# Nanobody interface review: a bacterial N-acetyltransferase domain-containing protein

The target is a bacterial N-acetyltransferase domain-containing protein.

Target sequence: MEYFLKKLSYQETIALYNQIQEEFTAYGFGAYAVEEKVTGAFIGFVGLHNVTFEVDFAPTVEILWRLLPEFWGRGYATEAAVACLNYAKEELKLKEVVSFTSLFNKRSEHVMQKIGMTRIKEFNHPLVEPEHSLYRHVLYKIVL

Starting nanobody, numbered sequentially rather than by an antibody scheme: EVQLVESGGGLVQAGGSLRLSCVASGILLIFYDTAWYRQPPGNERDWVATIMDDVTSYADSVKGRFTVSRDNAKNTLYLQMNSLEPEDTATYYCWDLNFQIWGQGTLVTVSS

Predicted structure:
Amino acid sequence: MEYFLKKLSYQETIALYNQIQEEFTAYGFGAYAVEEKVTGAFIGFVGLHNVTFEVDFAPTVEILWRLLPEFWGRGYATEAAVACLNYAKEELKLKEVVSFTSLFNKRSEHVMQKIGMTRIKEFNHPLVEPEHSLYRHVLYKIVL
Amino acid sequence: EVQLVESGGGLVQAGGSLRLSCVASGILLIFYDTAWYRQPPGNERDWVATIMDDVTSYADSVKGRFTVSRDNAKNTLYLQMNSLEPEDTATYYCWDLNFQIWGQGTLVTVSS
Repeated sequence: MEYFLKKLSYQETIALYNQIQEEFTAYGFGAYAVEEKVTGAFIGFVGLHNVTFEVDFAPTVEILWRLLPEFWGRGYATEAAVACLNYAKEELKLKEVVSFTSLFNKRSEHVMQKIGMTRIKEFNHPLVEPEHSLYRHVLYKIVL
Repeated sequence: EVQLVESGGGLVQAGGSLRLSCVASGILLIFYDTAWYRQPPGNERDWVATIMDDVTSYADSVKGRFTVSRDNAKNTLYLQMNSLEPEDTATYYCWDLNFQIWGQGTLVTVSS
């Protein structure tokens, strides 16, 4: 991890972008490295997943983001998510995407609201064990 | 290619301890939700422990004895198993929820 953070560059970010588009087709998952424009620092990932597990809103495509903790609270997740939604609309021609997180993840839920997604419902995540404290999730959706 | 590789299994006497490791490649574990499962001989896989959003959760049968943790610098998920019982004998698997992929497993045998 330390080595990748020190060597990650704008060119590596672009190369990863092209690879991610191929992986989205093959594996139902695509992620983009998020990099701060001024410094080139690696911040985290934003991505699209096919949702194929057994829920009433599947099959669909999920948008998600994961940032390193030192970059939380700076608007980076919102900025990255908006860019990813534009890509989903313009390049992938998707008509809608969803997002979901545990009920306790208010930071991610706030980002969903800020990028214009609408709260749909709560649900139990079928791949999370019922005994897990984060079993209950909230679902958001946006029409592109 | 995303891969999970478990190690650290072996033979241990009841009351002993082992630490299992799951080294990930192709993903950074800090960003994803991962779990340990186990498959006792002749049985189905049972959930053991999960780390999701840095929150840990455990099956009742292992609470207080097992601890899941992650070393982000080594991109490795750990399962520290203490006070082992013969019922803990199983092949232990690392699993990633986001990619829905399994490791190949590591065998733990707890003898009386």

The structures and binding effects described here, however plausible, are computed predictions and have not been measured.

## CDR3 and parts of CDR1 and CDR2

The L97T mutant is predicted to bind more weakly than the starting design, which remains the running best. In the binder's CDR3, L97 rests against the target's H125 and L127. With threonine there, no reliable binding pose emerges. A likely reason is that this shorter, more polar side chain cannot cover the surface that leucine reaches.

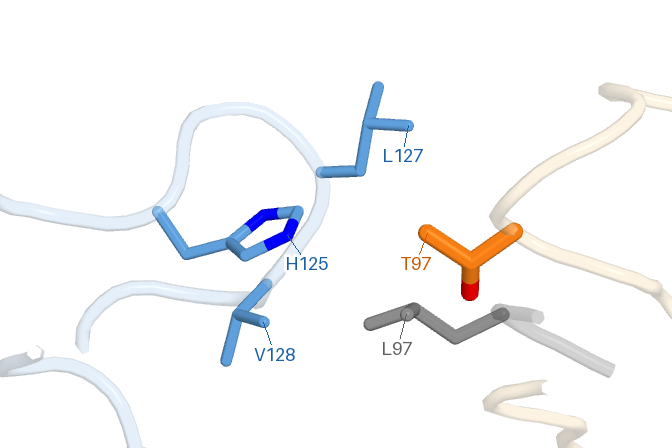
L97T beside target H125, L127 and V128, with the old side chain in gray, the new one in orange and the target's residues in blue. Dashes in these pictures mark polar contacts in a single prediction; the text goes by what most predictions agree on, which may be fewer bonds.

Y32M probably impairs binding, as modelled, and the edit is dropped. The binder's Y32, in CDR1, lies against the ring of target F29, whereas the methionine mutant cannot be placed on the target with confidence. Methionine is hydrophobic but flexible, so the result suggests that a flat, rigid ring is useful at this position.

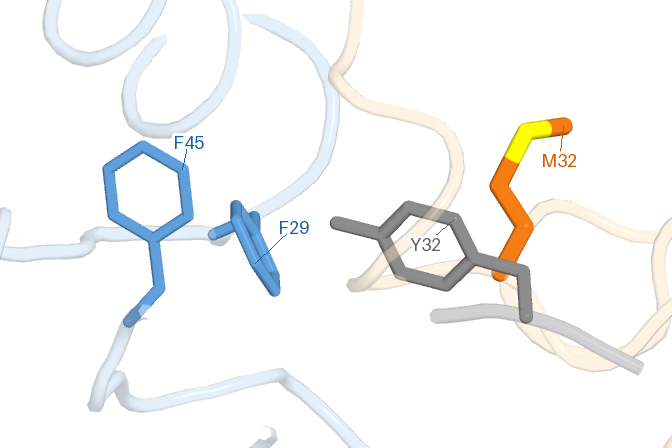
Y32M with target F29 and F45.

L97R+N98L is expected to improve binding, and this CDR3 mutant becomes the running best. R97 keeps leucine's contacts with target H125 and L127, reaches V128 and adds a hydrogen bond to H125. Arginine can do both jobs because its polar tip sits on a long aliphatic stem. Next door, N98 only grazes target H49 and R66, while L98 settles against H49 and L64. These gains appear to outweigh the loss of the contact between binder Y32 and target F29, though neither edit can be credited alone.

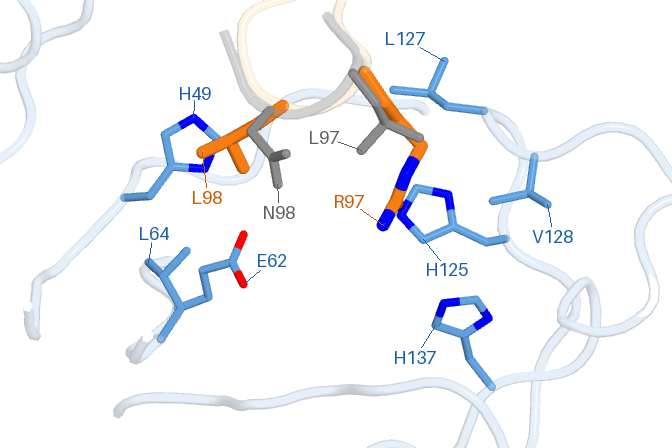
L97R+N98L among target H49, L64, H125, L127 and V128.

The binder is next altered by Q100E. Its predicted grip on the target is greatly loosened, so Q100 stays. This CDR3 glutamine leans on target L127, and the mutant has no dependable pose. Glutamate is nearly the same shape, which points to its negative charge: a carboxylate is costly to shield from water beside a nonpolar side chain.

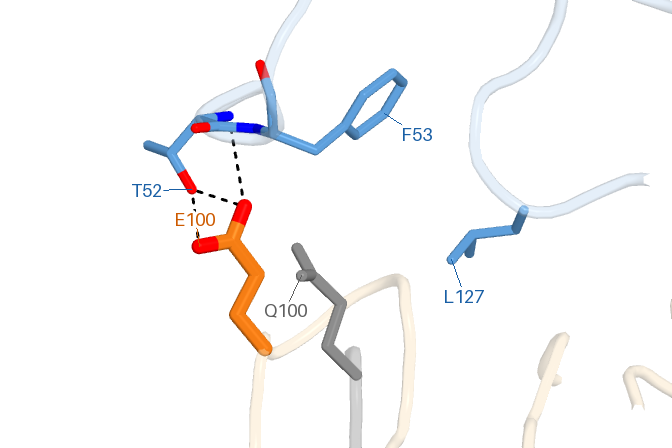
Q100E near target T52, F53 and L127.

The L98S mutant is predicted to show much weaker binding than the running best, and it is set aside. Binder L98 covers target H49 and L64, but with serine the complex no longer takes a well-defined form. Serine is small and polar, so it probably leaves that patch uncovered. This single edit supports a role for the leucine in its own right.

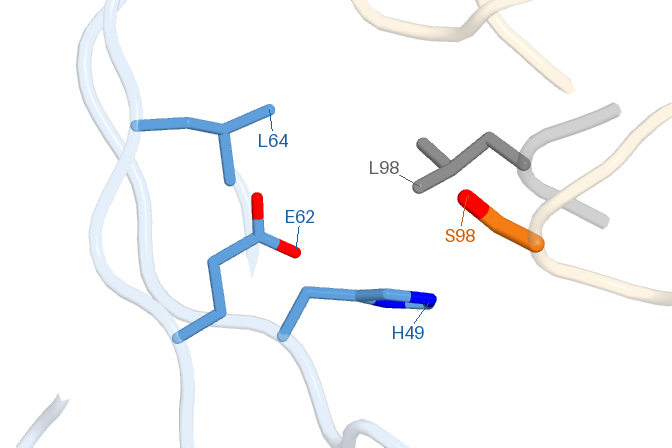
L98S facing target H49, E62 and L64.

L28I+F99L lowers the computed binding strength, and neither edit is kept. In the running best, neither L28 in CDR1 nor F99 in CDR3 holds a steady contact with the target. Afterwards, I28 just brushes target L16, and L99 still has no partner. Elsewhere, binder I30 loses target L68, and binder D53 trades its packing against L134 for a hydrogen bond to N105. The cost may therefore be indirect, but the contacts do not show which edit causes it.

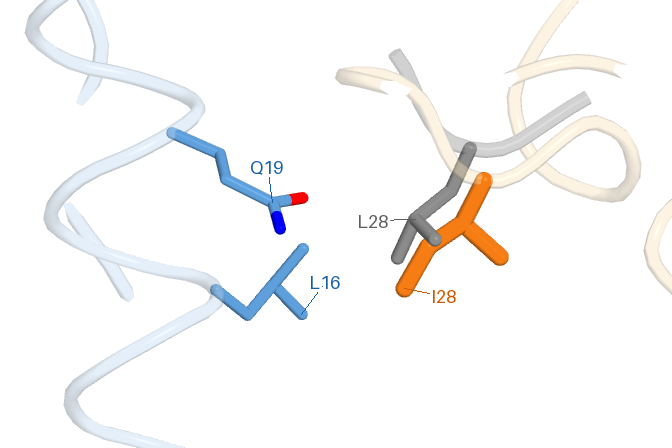
L28I with target L16 and Q19.

G26P+S57R+L98Y is expected to weaken binding severely, leaving the running best unchanged. Beforehand, G26 in CDR1 has no lasting target contact, S57 in CDR2 touches target H132, and L98 sits on target H49 and L64. The mutant yields no trustworthy pose. Proline restricts the backbone and the other two edits add bulk at the interface, so any of them could be responsible.

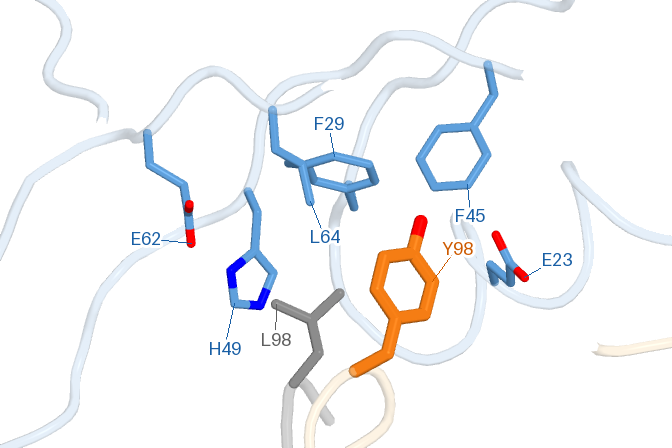
L98Y, laid onto the earlier design's pose, near target F29, F45, H49 and L64.

## CDR1 at target F42, F45 and R66 to P69, with edits in the other loops

F31L alters the binder's CDR1. Its modelled grip is thereby tightened, and the edit joins R97 and L98 in the running best. F31 nestles among target F42, G44, F45, R66, L67 and L68, with a backbone hydrogen bond to R66. Leucine keeps all of this except the contact with G44. Meanwhile, binder L28 comes to rest on target F42, and binder I30 on P69. The smaller hydrophobic side chain may let the surrounding loop seat more closely while still filling the site.

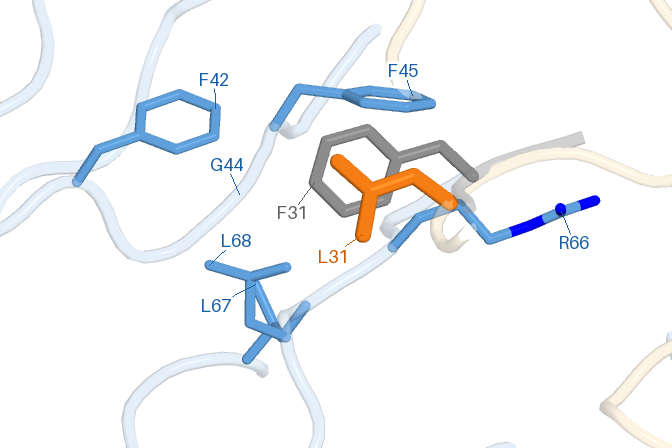
F31L among target F42, G44, F45, R66, L67 and L68.

The Y32V+W95F+L98H mutant is predicted to bind far more weakly than the running best, and it is discarded. At this stage, binder Y32 lies on target F45, W95 skims L127, and L98 meets F29, H49 and L64. In the mutant, V32 and F95 have no steady partners, and H98 retains only H49. The pose shifts: binder F99 picks up H49, but I30 loses P69 and L31 loses L67 and L68. Reduced nonpolar coverage by both CDR1 and CDR3 is a plausible cause, with each edit's share unknown.

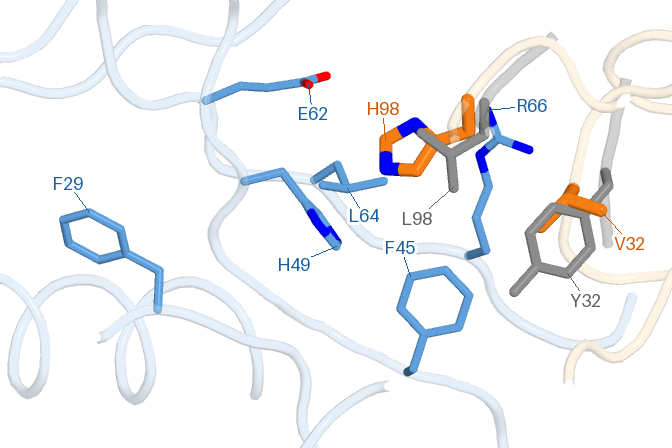
L98H and Y32V with target F29, F45, H49, L64 and R66.

L31F+S57K greatly impairs predicted binding and is not carried forward. In the running best, L31 occupies the site around target F42 and F45, while S57 touches target H132 and hydrogen-bonds to it and to the backbone of S133. No convincing pose is found for the mutant. Restoring phenylalanine reverses the earlier gain, but designs with F31 can still hold a pose. That casts suspicion on the long, charged lysine as well, although it is not tested alone.

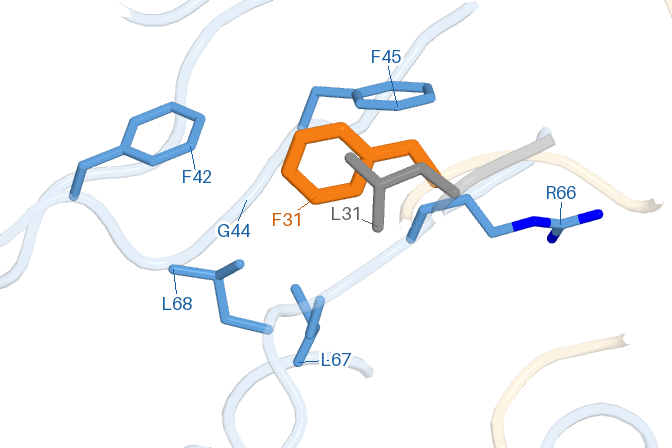
L31F with target F42, F45, R66, L67 and L68.

D33W+V55I is expected to weaken binding sharply, so the running best stands. D33 in CDR1 forms a salt bridge with target R66, and V55 in CDR2 rests on target L134. The mutant's placement is too uncertain to assign new contacts. Tryptophan removes the charge and adds a large ring, making it a likelier cause than the modest change to isoleucine, but the pairing leaves this unproven.

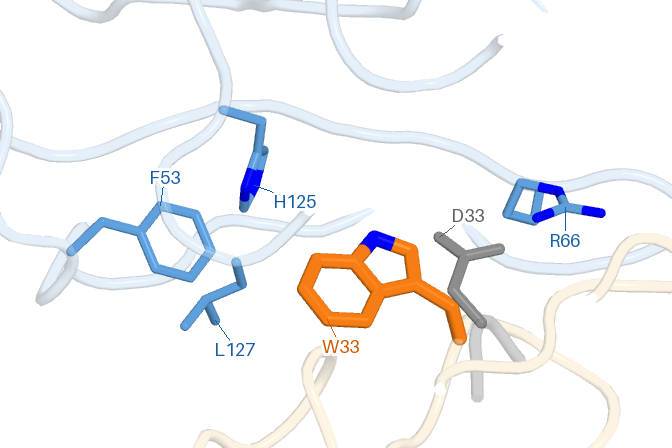
D33W near target F53, R66, H125 and L127.

The binder is changed by L31V+L98P. Its computed hold on the target becomes much looser, and both leucines are retained. L31 engages target F42, F45 and R66 to L68, and L98 engages F29, H49 and L64. With both replaced, no clear binding mode remains. Valine may be too short for the first site, while proline may distort CDR3 as well as removing leucine's reach.

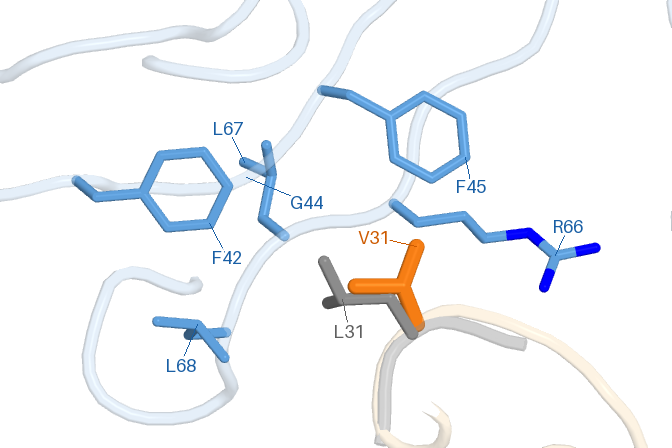
L31V, laid onto the earlier design's pose, among target F42, F45, R66, L67 and L68.

## The patch at target F29, H49 and L64

The L98Y mutant is predicted to show far weaker binding than the running best, so L98 remains. Tyrosine still touches target H49 and L64, but it loses leucine's contact with F29, and the binder shifts on the target. Together with L98S, this suggests a site that selects for size and shape, with serine offering too little and a rigid, hydroxyl-tipped ring fitting poorly.

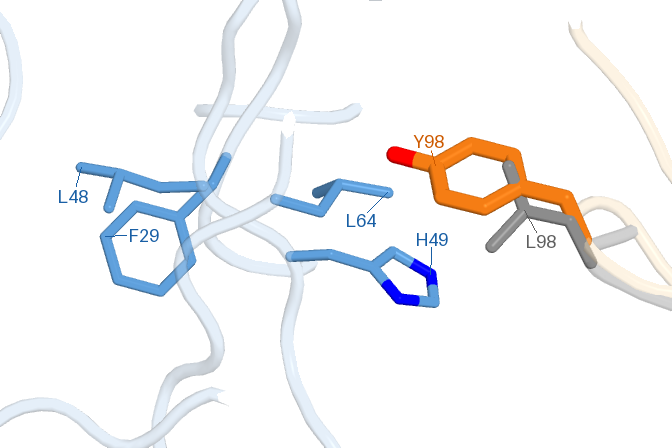
L98Y beside target F29, L48, H49 and L64.

## CDR2 along target H132 to L134, and binder positions 31, 32 and 100

D53T does substantial harm to modelled binding and is not adopted. In CDR2, D53 lies against target L134, and the threonine mutant cannot be positioned reliably. That contact does not explain so large an effect, since threonine could also pack against leucine. Aspartate might instead help to shape the loop.

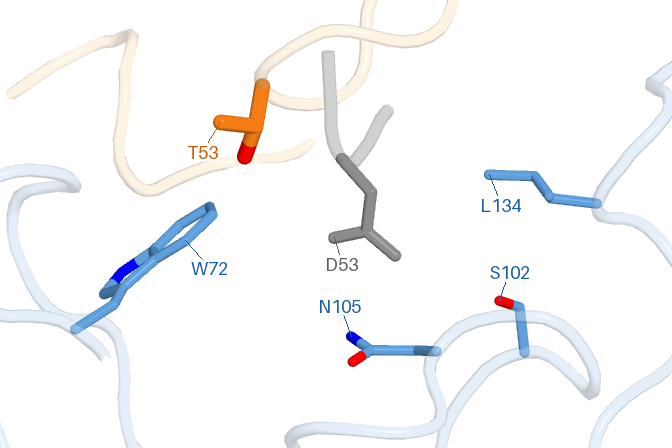
D53T, laid onto the earlier design's pose, near target W72, S102, N105 and L134.

S57R is expected to reduce binding greatly, and serine is kept. Binder S57 sits close against target H132, hydrogen-bonding to it and to the S133 backbone, whereas the arginine mutant has no credible pose. There is probably too little room for a long side chain, or the positive charge is unwelcome. Either reading fits the earlier combinations containing S57R or S57K.

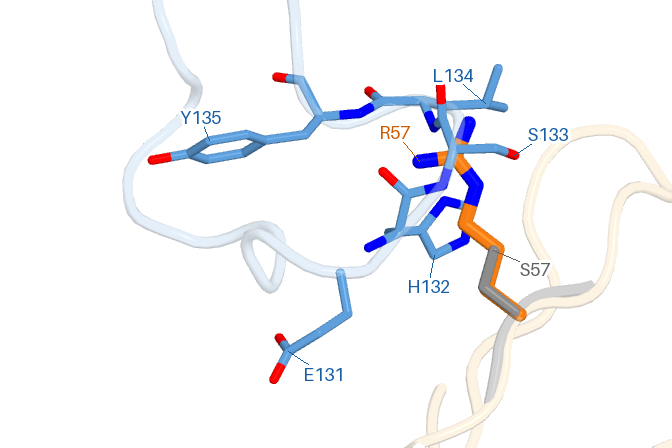
S57R, laid onto the earlier design's pose, alongside target E131 to Y135.

The binder is altered by L31D. Its predicted grip is thereby greatly loosened, and leucine stays. L31 sits among target F42, F45, R66, L67 and L68, but the aspartate mutant gives no reliable complex. Despite the nearby arginine, this site is mostly hydrophobic, so aspartate would probably bury a charge while giving up leucine's packing.

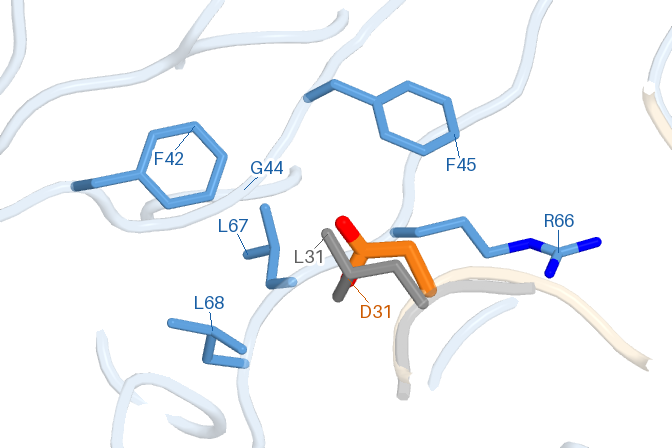
L31D, laid onto the earlier design's pose, among target F42, F45, R66, L67 and L68.

The Y32F+T56I+Q100R mutant is predicted to show stronger binding than the running best, and all three edits are carried forward. F32 keeps tyrosine's contact with target F45, suggesting that the hydroxyl is dispensable. In CDR2, T56 has no steady contact, and I56 only brushes target H132. R100 preserves glutamine's contact with target L127 and extends to F53, plausibly because arginine is longer and pairs well with aromatic rings. Binder T50 also gains a backbone hydrogen bond to H132, while S57 loses its hydrogen bond to that residue. The benefit cannot be assigned to any one edit.

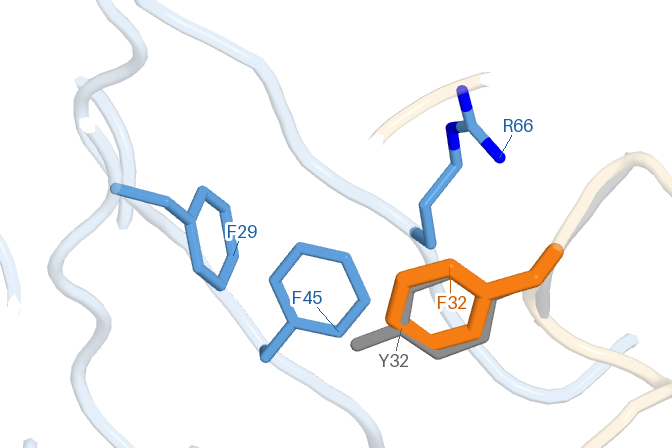
Y32F with target F29, F45 and R66.

## The assembled interface

The overall best design carries F31L+Y32F+T56I+L97R+N98L+Q100R. It is predicted to bind far better than the starting nanobody, and its interface is modelled with confidence.

Final sequence: EVQLVESGGGLVQAGGSLRLSCVASGILLILFDTAWYRQPPGNERDWVATIMDDVISYADSVKGRFTVSRDNAKNTLYLQMNSLEPEDTATYYCWDRLFRIWGQGTLVTVSS

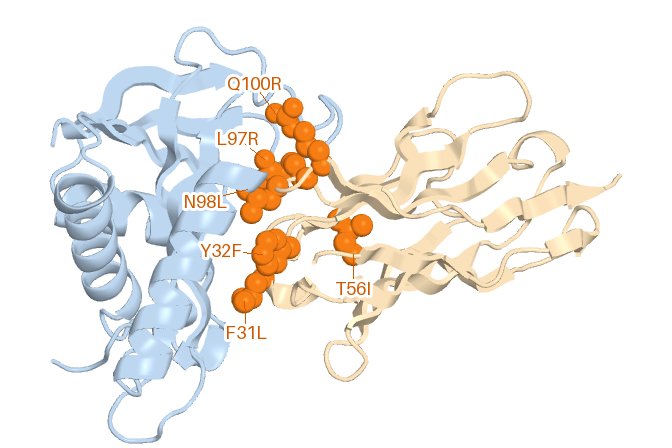
The whole final complex, with the target in pale blue, the binder in pale orange and the side chains that differ from the start as orange spheres.

The predictions favor a binder anchored by two leucines: L31 among target F42, F45 and R66 to L68, and L98 on target F29, H49 and L64. In CDR1 they also favor an aromatic ring at 32, against target F45, and keeping D33 paired with target R66. In CDR3, arginines at 97 and 100 together cover target H125, L127, V128 and F53, although each arrives with other edits and R97 lies close to the like charge of target R66. CDR2 follows target H132 to L134, where the binder's D53 and small, polar S57 are best retained. Binder Y37, W47, T50 and M52 also touch the target but are untested.

The predictions argue against a negative charge at binder position 31 or 100, a long basic side chain at 57, threonine at 53 or 97, and losing the ring at 32. At the two leucine sites, fit appears to matter more than bulk, since both the smaller and the larger side chains tried there fare worse.